# Residue replacements in a minibinder against a DUF371 protein

The target is a DUF371 domain-containing protein from Methanomicrobiales, and the sequence used here may be a single domain of it. Its site consists mostly of loops, with some strand and helix, and mixes charged, polar and hydrophobic side chains.

Target sequence: MGIIRAEERVICYGHPNVRAEHKSTFEITCEENLSVKGTCIIGVSADKGAAGLSDIFRKTLCNDGAVLKTRLSVGNMTHTILSDGSGAFTLSHPTDLVWRRSTFVCPRTIGIYSDTVANKIPDGIISLLKDGAEMIVDLEVSFNPEVQSPSVLLPEGFFHTVEGCRCPSHKE

Starting design, an 82-residue minibinder: GEEEEEEEELEEIEDELYDLLGFIRMAMRSVQGLGMQGEDSEKLQKFWKELKKLQKSVEKMLKAVQKKRKIAKKIKKAIKKQ

Modelled complex:
Amino acid sequence: MGIIRAEERVICYGHPNVRAEHKSTFEITCEENLSVKGTCIIGVSADKGAAGLSDIFRKTLCNDGAVLKTRLSVGNMTHTILSDGSGAFTLSHPTDLVWRRSTFVCPRTIGIYSDTVANKIPDGIISLLKDGAEMIVDLEVSFNPEVQSPSVLLPEGFFHTVEGCRCPSHKE
Amino acid sequence: GEEEEEEEELEEIEDELYDLLGFIRMAMRSVQGLGMQGEDSEKLQKFWKELKKLQKSVEKMLKAVQKKRKIAKKIKKAIKKQ
């Protein structure tokens, strides 16, 4: 009886074409290439995507009422992001991790209701990422199965908006 | 054109609604953290329910704005193809 917690670490890098202008999401990808059209992508060459997260992490995150804490560390700068997990998550994309301000879920989605998306990441962090700096992404998920969570009201078609899944491809 | 200005205004409204939703979700996470079994659990449960009503209202407005944006984009695309 108690809170279930799990942790993960994703290591990735910035890229000269990081724009961080997207208003709805931010994304981290295992892909090395980034075009200026990928305005949601802030990290490339990641060591894992959603499918690479450990079994305990994915099982904990895939619950309505789970809370995901994300800490971005670049040089001496950090930024902490709160978002939610969801029972609708599949966490099945081999290369990508996406946080969304909406409730849209696709295989990339690891956080919904995110309090930060690409255009809200501190400028100091974005400047370092444009120089190709290493970014450490520490993920902490917590879930209390004893607390009634009303997130179950979210999964119906209302929560699947198109905007979040349409982030431009980084391959162009 | 008027179609481009209308879509731009709808996009700004959508962004503002998402900001409002973010603040509501932050408040709800705080209420969850205080626990519903602590002192004055009845007031916390009531406060959570009121926040949930606000969340639903904002999400309904978001849905309406997103539907309008889809229509505006279709009209804009059709005009440019002529």
């Amino acid at each position: 009886m108690g809170i279930i917690r799990a942790e993960e670490r994703v290591i990735c890098y910035g890229h000269p074409n990081v724009r961080a202008e997207h208003k709805s999401t931010f994304e981290i990808t295992c892909e090395e290439n980034l075009s200026v059209k990928g305005t949601c992508i802030i990290g490339v060459s990641a060591d894992k995507g959603a499918a690479g997260l450990s079994d305990i992490f994915r099982k904990t995150l895939c619950n309505d009422g789970a809370v995901l804490k994300t800490r971005l560390s670049v040089g001496n700068m950090t930024h902490t992001i709160l978002s939610d997990g969801s029972g609708a998550f599949t966490l099945s994309h081999p290369t990508d991790l996406v946080w969304r301000r909406s409730t849209f879920v696709c295989p990339r989605t690891i956080g919904i209701y995110s309090d930060t998306v690409a255009n809200k990441i501190p400028d100091g962090i974005i400047s370092l990422l444009k120089d190709g700096a290493e970014m450490i992404v520490d993920l902490e998920v917590s879930f209390n199965p004893e607390v009634q969570s009303p997130s179950v009201l979210l999964p119906e078609g209302f929560f699947h908006t198109v905007e979040g899944c349409r982030c431009p491809s980084h391959k162009e | 054109g008027e179609e481009e200005e209308e879509e731009e205004e709808l996009e700004e409204i959508e962004d503002e609604l998402y900001d409002l939703l973010g603040f509501i979700r932050m408040a709800m996470r705080s209420v969850q953290g205080l626990g519903m079994q602590g002192e004055d659990s009845e007031k916390l449960q009531k406060f959570w329910k009121e926040l949930k009503k606000l969340q639903k209202s904002v999400e309904k407005m978001l849905k309406a704005v997103q539907k309008k944006r889809k229509i505006a984009k279709k009209i804009k695309k059709a005009i440019k193809k002529q």

All structures and binding effects described here are computed, not measured.

At the start, the binder's first helix forms salt bridges with target Lys23, Asp84, Arg101 and Lys120. Both its first and second helices reach target Tyr113. Each step tests replacements, chosen by a script, on the best design so far, called the baseline.

## Step 1: p.Lys52Arg + p.Gln55Glu

The p.Lys52Arg + p.Gln55Glu variant's predicted affinity is far lower than the baseline's. In the starting design, binder Lys52 hydrogen-bonds to the backbone of target Pro150, and binder Gln55 to target Tyr113. The variant has no reliable docked position. Arginine is bulkier than lysine, and glutamate swaps a neutral amide for a charge, so either could be responsible. The baseline stays.

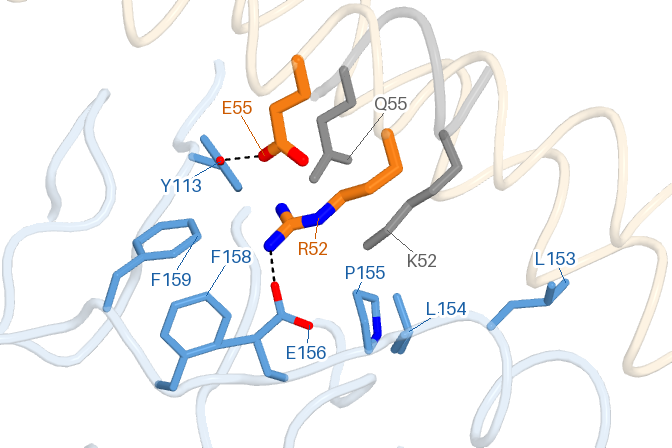
The p.Lys52Arg + p.Gln55Glu replacements, with old side chains in gray, new ones in orange and target residues, including Tyr113, Leu154 and Phe158, in blue. Here and below, any dashes link polar atoms that lie close in one sampled model; the text goes by what most predictions agree on, which may be fewer bonds.

## Step 2: p.Arg25Lys

When p.Arg25Lys is modeled, the complex is stabilized. Binder Lys25, in the first helix, keeps arginine's salt bridge with target Asp84 and its packing against target Tyr113. Elsewhere, binder Glu11 and Asp15 gain packing against target Lys23, and binder Glu59 against target Tyr113. The slimmer cation may let the helices settle more closely. This variant becomes the baseline.

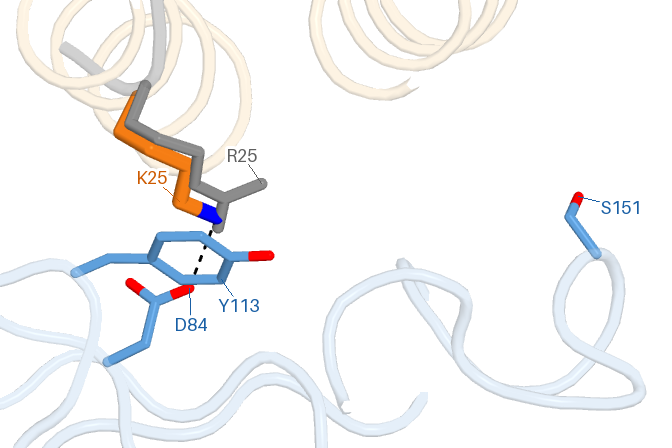
The p.Arg25Lys replacement with target Asp84, Tyr113 and Ser151.

## Step 3: p.Leu21Met + p.Glu59Lys

Judged against the baseline, p.Leu21Met + p.Glu59Lys has a far looser predicted hold. Binder Leu21 and Glu59 lie against target Tyr113 from different helices, and Glu59 also hydrogen-bonds to it. The variant cannot be placed with confidence. The charge reversal is the more drastic change, but this step cannot separate the two. Neither is kept.

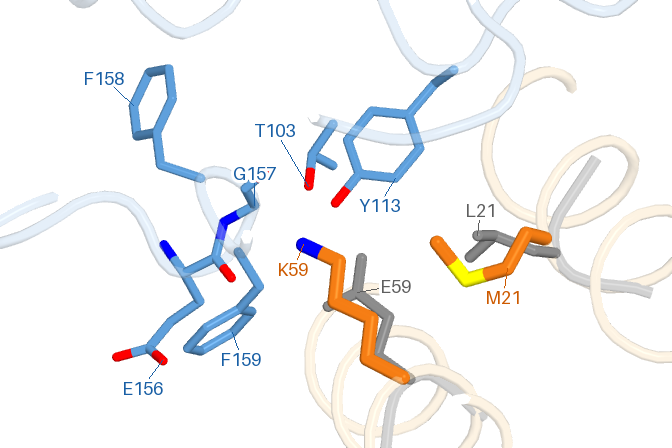
The p.Leu21Met + p.Glu59Lys variant laid onto the earlier pose, with target Thr103, Tyr113 and Phe158.

## Step 4: p.Gln45Leu + p.Glu59Met

For p.Gln45Leu + p.Glu59Met, the computed effect on binding is strongly unfavorable. Binder Gln45, in the second helix, has no lasting target contact, whereas methionine at 59 removes the carboxylate that hydrogen-bonds to target Tyr113. No dependable binding mode emerges. Position 59 is the likelier cause, though it is not isolated. Both replacements are dropped.

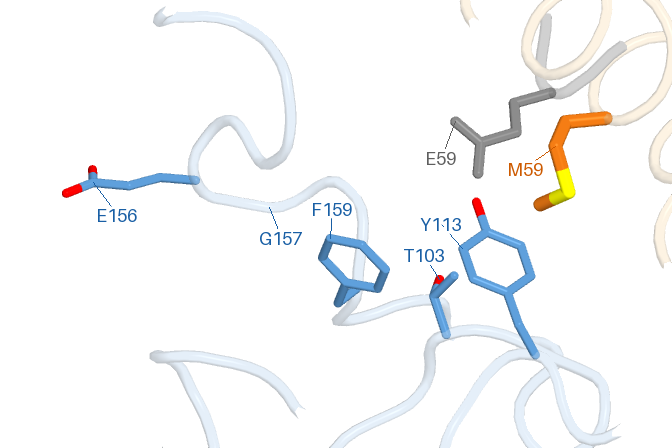
The p.Glu59Met replacement with target Thr103, Tyr113 and Phe159.

## Step 5: p.Arg29Met

The p.Arg29Met variant's expected affinity falls far below the baseline's. Binder Arg29, in the first helix, packs against target Val67, Leu82 and Ser83, pairs with target Asp84 and hydrogen-bonds to the backbone of target Tyr113. Methionine offers a long nonpolar chain but neither charge nor a hydrogen-bond donor, which probably explains why its placement is uncertain. Arg29 stays.

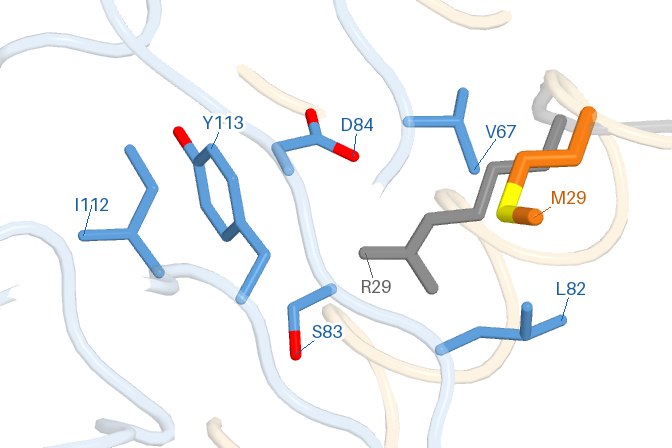
The p.Arg29Met variant laid onto the earlier pose, with target Val67, Leu82, Asp84 and Tyr113.

## Step 6: p.Glu11Leu

Modeling p.Glu11Leu greatly destabilizes the complex. Binder Glu11, early in the first helix, lies against target Lys23 and forms a salt bridge with it. The leucine variant finds no convincing fit, plausibly because a hydrocarbon offers the lysine's charged tip no polar partner. The baseline is unchanged.

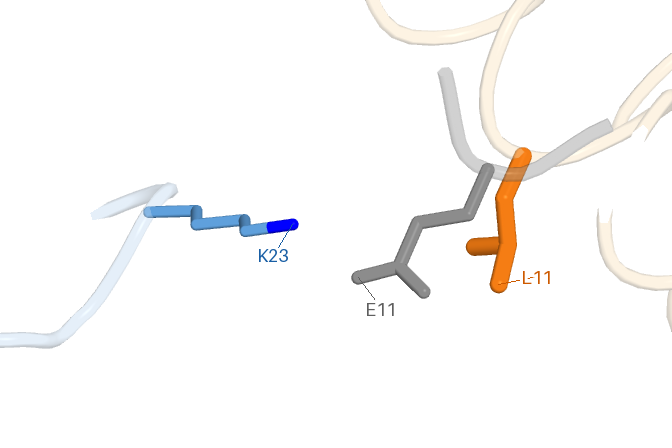
The p.Glu11Leu replacement with target Lys23.

## Step 7: p.Glu14Arg

Relative to the baseline, p.Glu14Arg has a looser predicted hold. Binder Glu14 sits near the like charge of target Glu163, but Arg14 ends up near target Arg101, apparently trading one repulsion for another. The binder shifts and its Trp48 meets target Gln148. Meanwhile, binder Glu11 and Asp15 lose their packing against target Lys23, and Asp15 loses that salt bridge too. Glu14 stays.

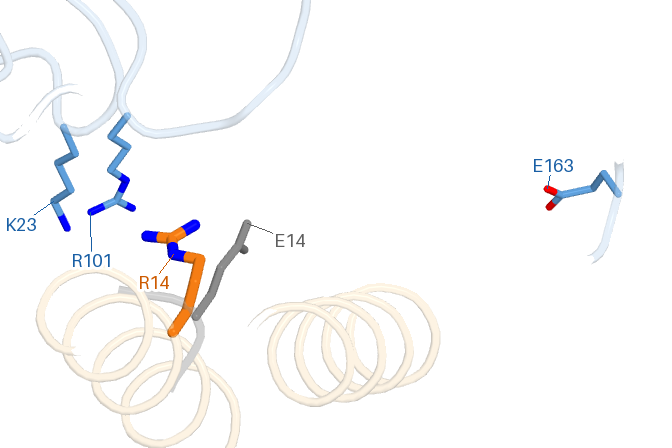
The p.Glu14Arg replacement with target Lys23, Arg101 and Glu163.

## Step 8: p.Lys52Glu

The computed effect of p.Lys52Glu on binding is unfavorable. In this baseline, binder Lys52 has no persistent target contact, and Glu52 only grazes target Gln148. The binder moves, and its Glu11 and Asp15 stop packing against target Lys23, although its Glu14 also leaves target Glu163. The local contacts do not explain the decline. The replacement is dropped.

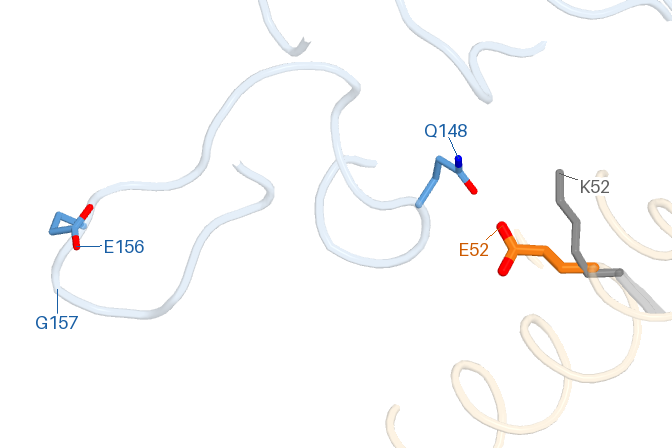
The p.Lys52Glu replacement with target Gln148, Glu156 and Gly157.

## Step 9: p.Glu59Ile

The p.Glu59Ile variant's predicted affinity is much lower than the baseline's, and its position on the target is unresolved. Isoleucine is branched, nonpolar and unable to reproduce binder Glu59's hydrogen bond to target Tyr113. Because this replacement stands alone, it supports the suspicion that losing Glu59 also hurts in steps 3 and 4. Glu59 stays.

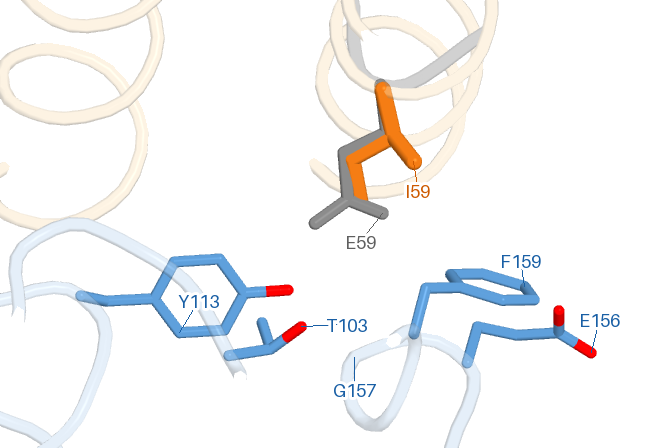
The p.Glu59Ile variant laid onto the earlier pose, with target Thr103, Tyr113 and Phe159.

## Step 10: p.Gly22Ala

With p.Gly22Ala modeled, the complex gains stability. Binder Gly22 makes no steady contact, while alanine's methyl group rests against target Asp115. Alanine also favors helices more than glycine does, so it may both fill a gap and stiffen the first helix. As the binder repositions, its Met36 moves from target Ile3 to Val147, and its Glu14 leaves the like charge of target Glu163. The new baseline carries Ala22 and Lys25.

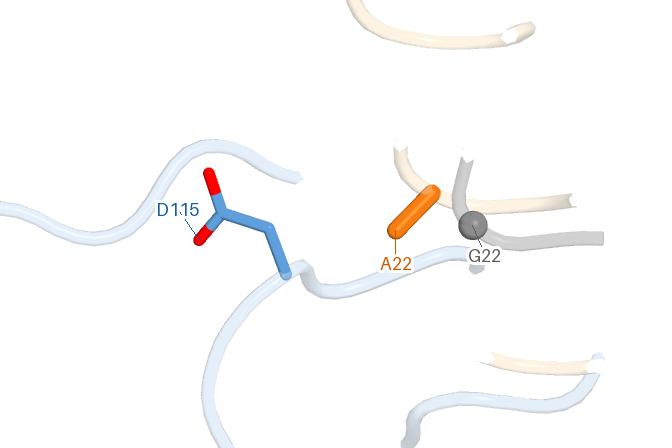
The p.Gly22Ala replacement with target Asp115.

## Step 11: p.Glu11Ser

Against the baseline, the predicted hold of p.Glu11Ser is neither clearly firmer nor looser. Binder Ser11 replaces the salt bridge to target Lys23 with a hydrogen bond. The pose shifts, and binder Met36 picks up target Ile3 and Asn144. Together with the leucine result on the earlier baseline, this suggests that position 11 needs polarity more than charge. Glu11 is retained.

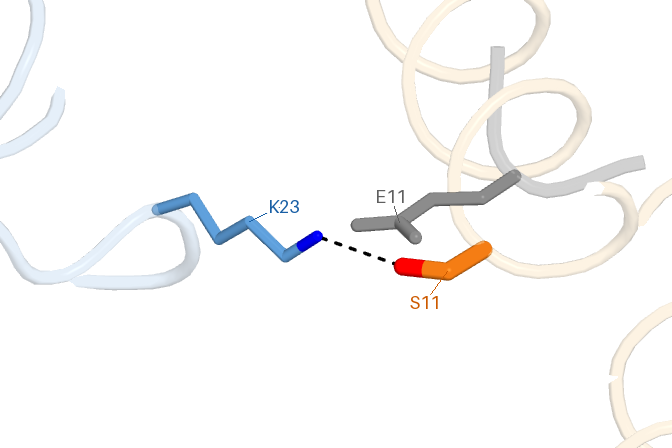
The p.Glu11Ser replacement with target Lys23.

## Step 12: p.Tyr18Asp

For p.Tyr18Asp, the expected effect on binding is strongly unfavorable. Binder Tyr18, in the first helix, packs against target Arg101 and Ser102. Aspartate could in principle pair with the arginine, yet the variant has no trustworthy pose. The ring's broad surface appears to matter more than an added charge. Tyr18 stays.

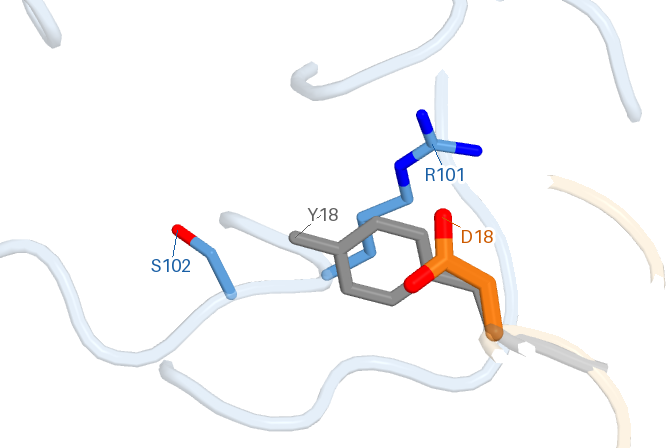
The p.Tyr18Asp variant laid onto the earlier pose, with target Arg101 and Ser102.

## Step 13: p.Leu21Met

The p.Leu21Met variant's predicted affinity is about the same as the baseline's. Despite a shift in pose, binder Met21 packs against target Tyr113 as leucine does, so either hydrophobic side chain seems adequate. This points to p.Glu59Lys as the problem in step 3, although the baseline has since changed. Leu21 is retained.

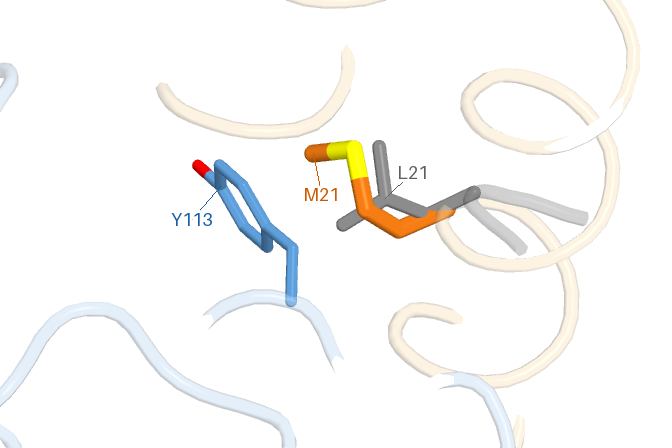
The p.Leu21Met replacement with target Tyr113.

## Step 14: p.Gln32Ile + p.Glu59Phe

When p.Gln32Ile + p.Glu59Phe is modeled, the complex is greatly destabilized and no reliable arrangement is found. Isoleucine cannot make binder Gln32's hydrogen bond to the backbone of target Gly65, nor phenylalanine binder Glu59's bond to target Tyr113. The result fits the other replacements at 59, but Ile32 may contribute. Neither is kept.

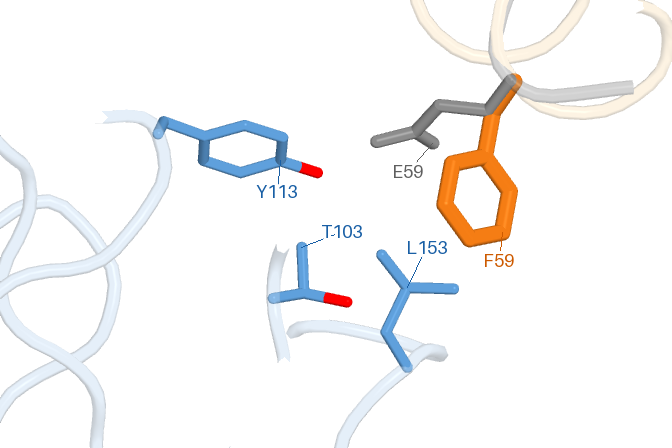
The p.Glu59Phe variant laid onto the earlier pose, with target Thr103, Tyr113 and Leu153.

## Step 15: p.Gln32Ala

The predicted hold of p.Gln32Ala roughly matches the baseline's. The bond to target Gly65 disappears, but binder Ala32 makes a backbone hydrogen bond to target Asn144 and packs against target Gln148. In the shifted pose, binder Leu44 takes over from Met36 at target Val147, and binder Trp48 reaches target Gln148. These contacts may compensate, making the Gly65 bond dispensable. Gln32 is retained.

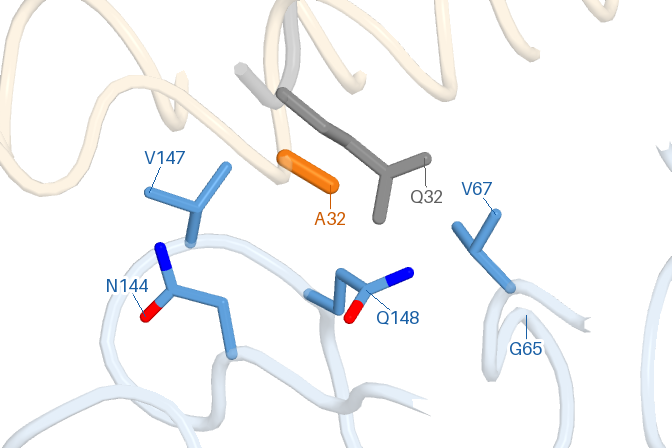
The p.Gln32Ala replacement with target Gly65, Asn144, Val147 and Gln148.

## Step 16: p.Asp19Ala + p.Leu21Glu

The computed effect of p.Asp19Ala + p.Leu21Glu on binding is strongly unfavorable, and the variant cannot be docked with confidence. Alanine removes binder Asp19's salt bridge with target Lys120, while glutamate puts a charge where binder Leu21 packs against target Tyr113. Either could account for the loss. Both replacements are dropped.

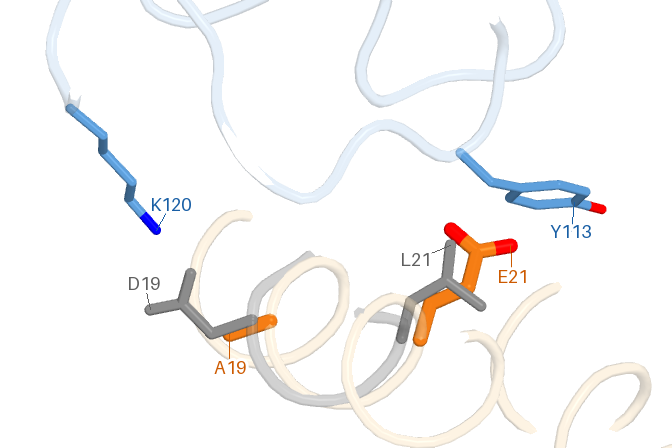
The p.Asp19Ala + p.Leu21Glu variant laid onto the earlier pose, with target Tyr113 and Lys120.

## Step 17: p.Met26Asn + p.Lys70Ile

The p.Met26Asn + p.Lys70Ile variant's predicted affinity is higher than the baseline's. Binder Met26 has no steady contact, whereas in the shifted pose Asn26 packs against target Asp115 and hydrogen-bonds to it. An amide suits a carboxylate partner. Binder position 70, in the second helix, makes no lasting target contact as lysine or isoleucine. Asn26 offers the visible explanation, but neither replacement is tested alone. Both are carried forward.

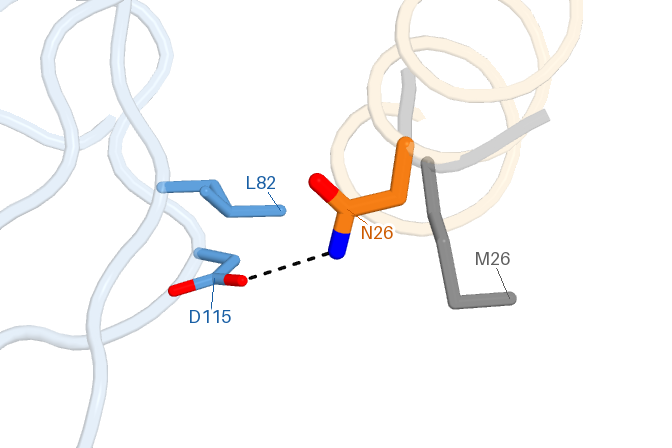
The p.Met26Asn replacement with target Leu82 and Asp115.

## The final design

The best design is p.Gly22Ala + p.Arg25Lys + p.Met26Asn + p.Lys70Ile. Its predicted binding is far better than that of the start, and its interface is modeled with confidence.

Final sequence: GEEEEEEEELEEIEDELYDLLAFIKNAMRSVQGLGMQGEDSEKLQKFWKELKKLQKSVEKMLKAVQKKRIIAKKIKKAIKKQ

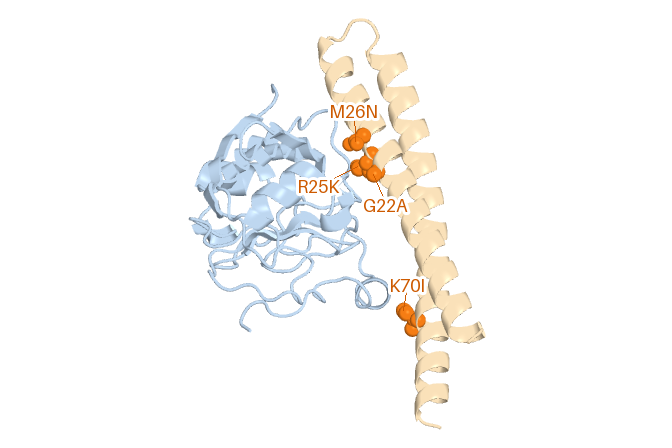
The whole final complex, with the target in pale blue, the binder in pale orange and side chains that differ from the start as orange spheres.

## What this target wants from a binder

The predictions favor a binder that surrounds target Tyr113. That means leucine or methionine at binder position 21, lysine rather than arginine at 25, and hydrogen bonds from binder Gln55 and Glu59. Binder Arg29 adds a bond to that tyrosine's backbone and, with Lys25, pairs with target Asp84.

Along the rest of the first helix, they favor a polar residue at binder position 11 facing target Lys23, and binder Tyr18 against target Arg101 and Ser102. Binder Asp15 pairs with target Lys23 and Arg101, and binder Asp19 with target Lys120, though neither is varied alone. Beside target Asp115, alanine is preferred to glycine at binder position 22, and asparagine at 26 is favored as tested alongside Ile70. Position 32 accepts glutamine or alanine.

The predictions argue against nonpolar replacements at binder positions 11, 29 and 59, against trading the Tyr18 ring for a small acid, and against reversing the charge at 14 or 52.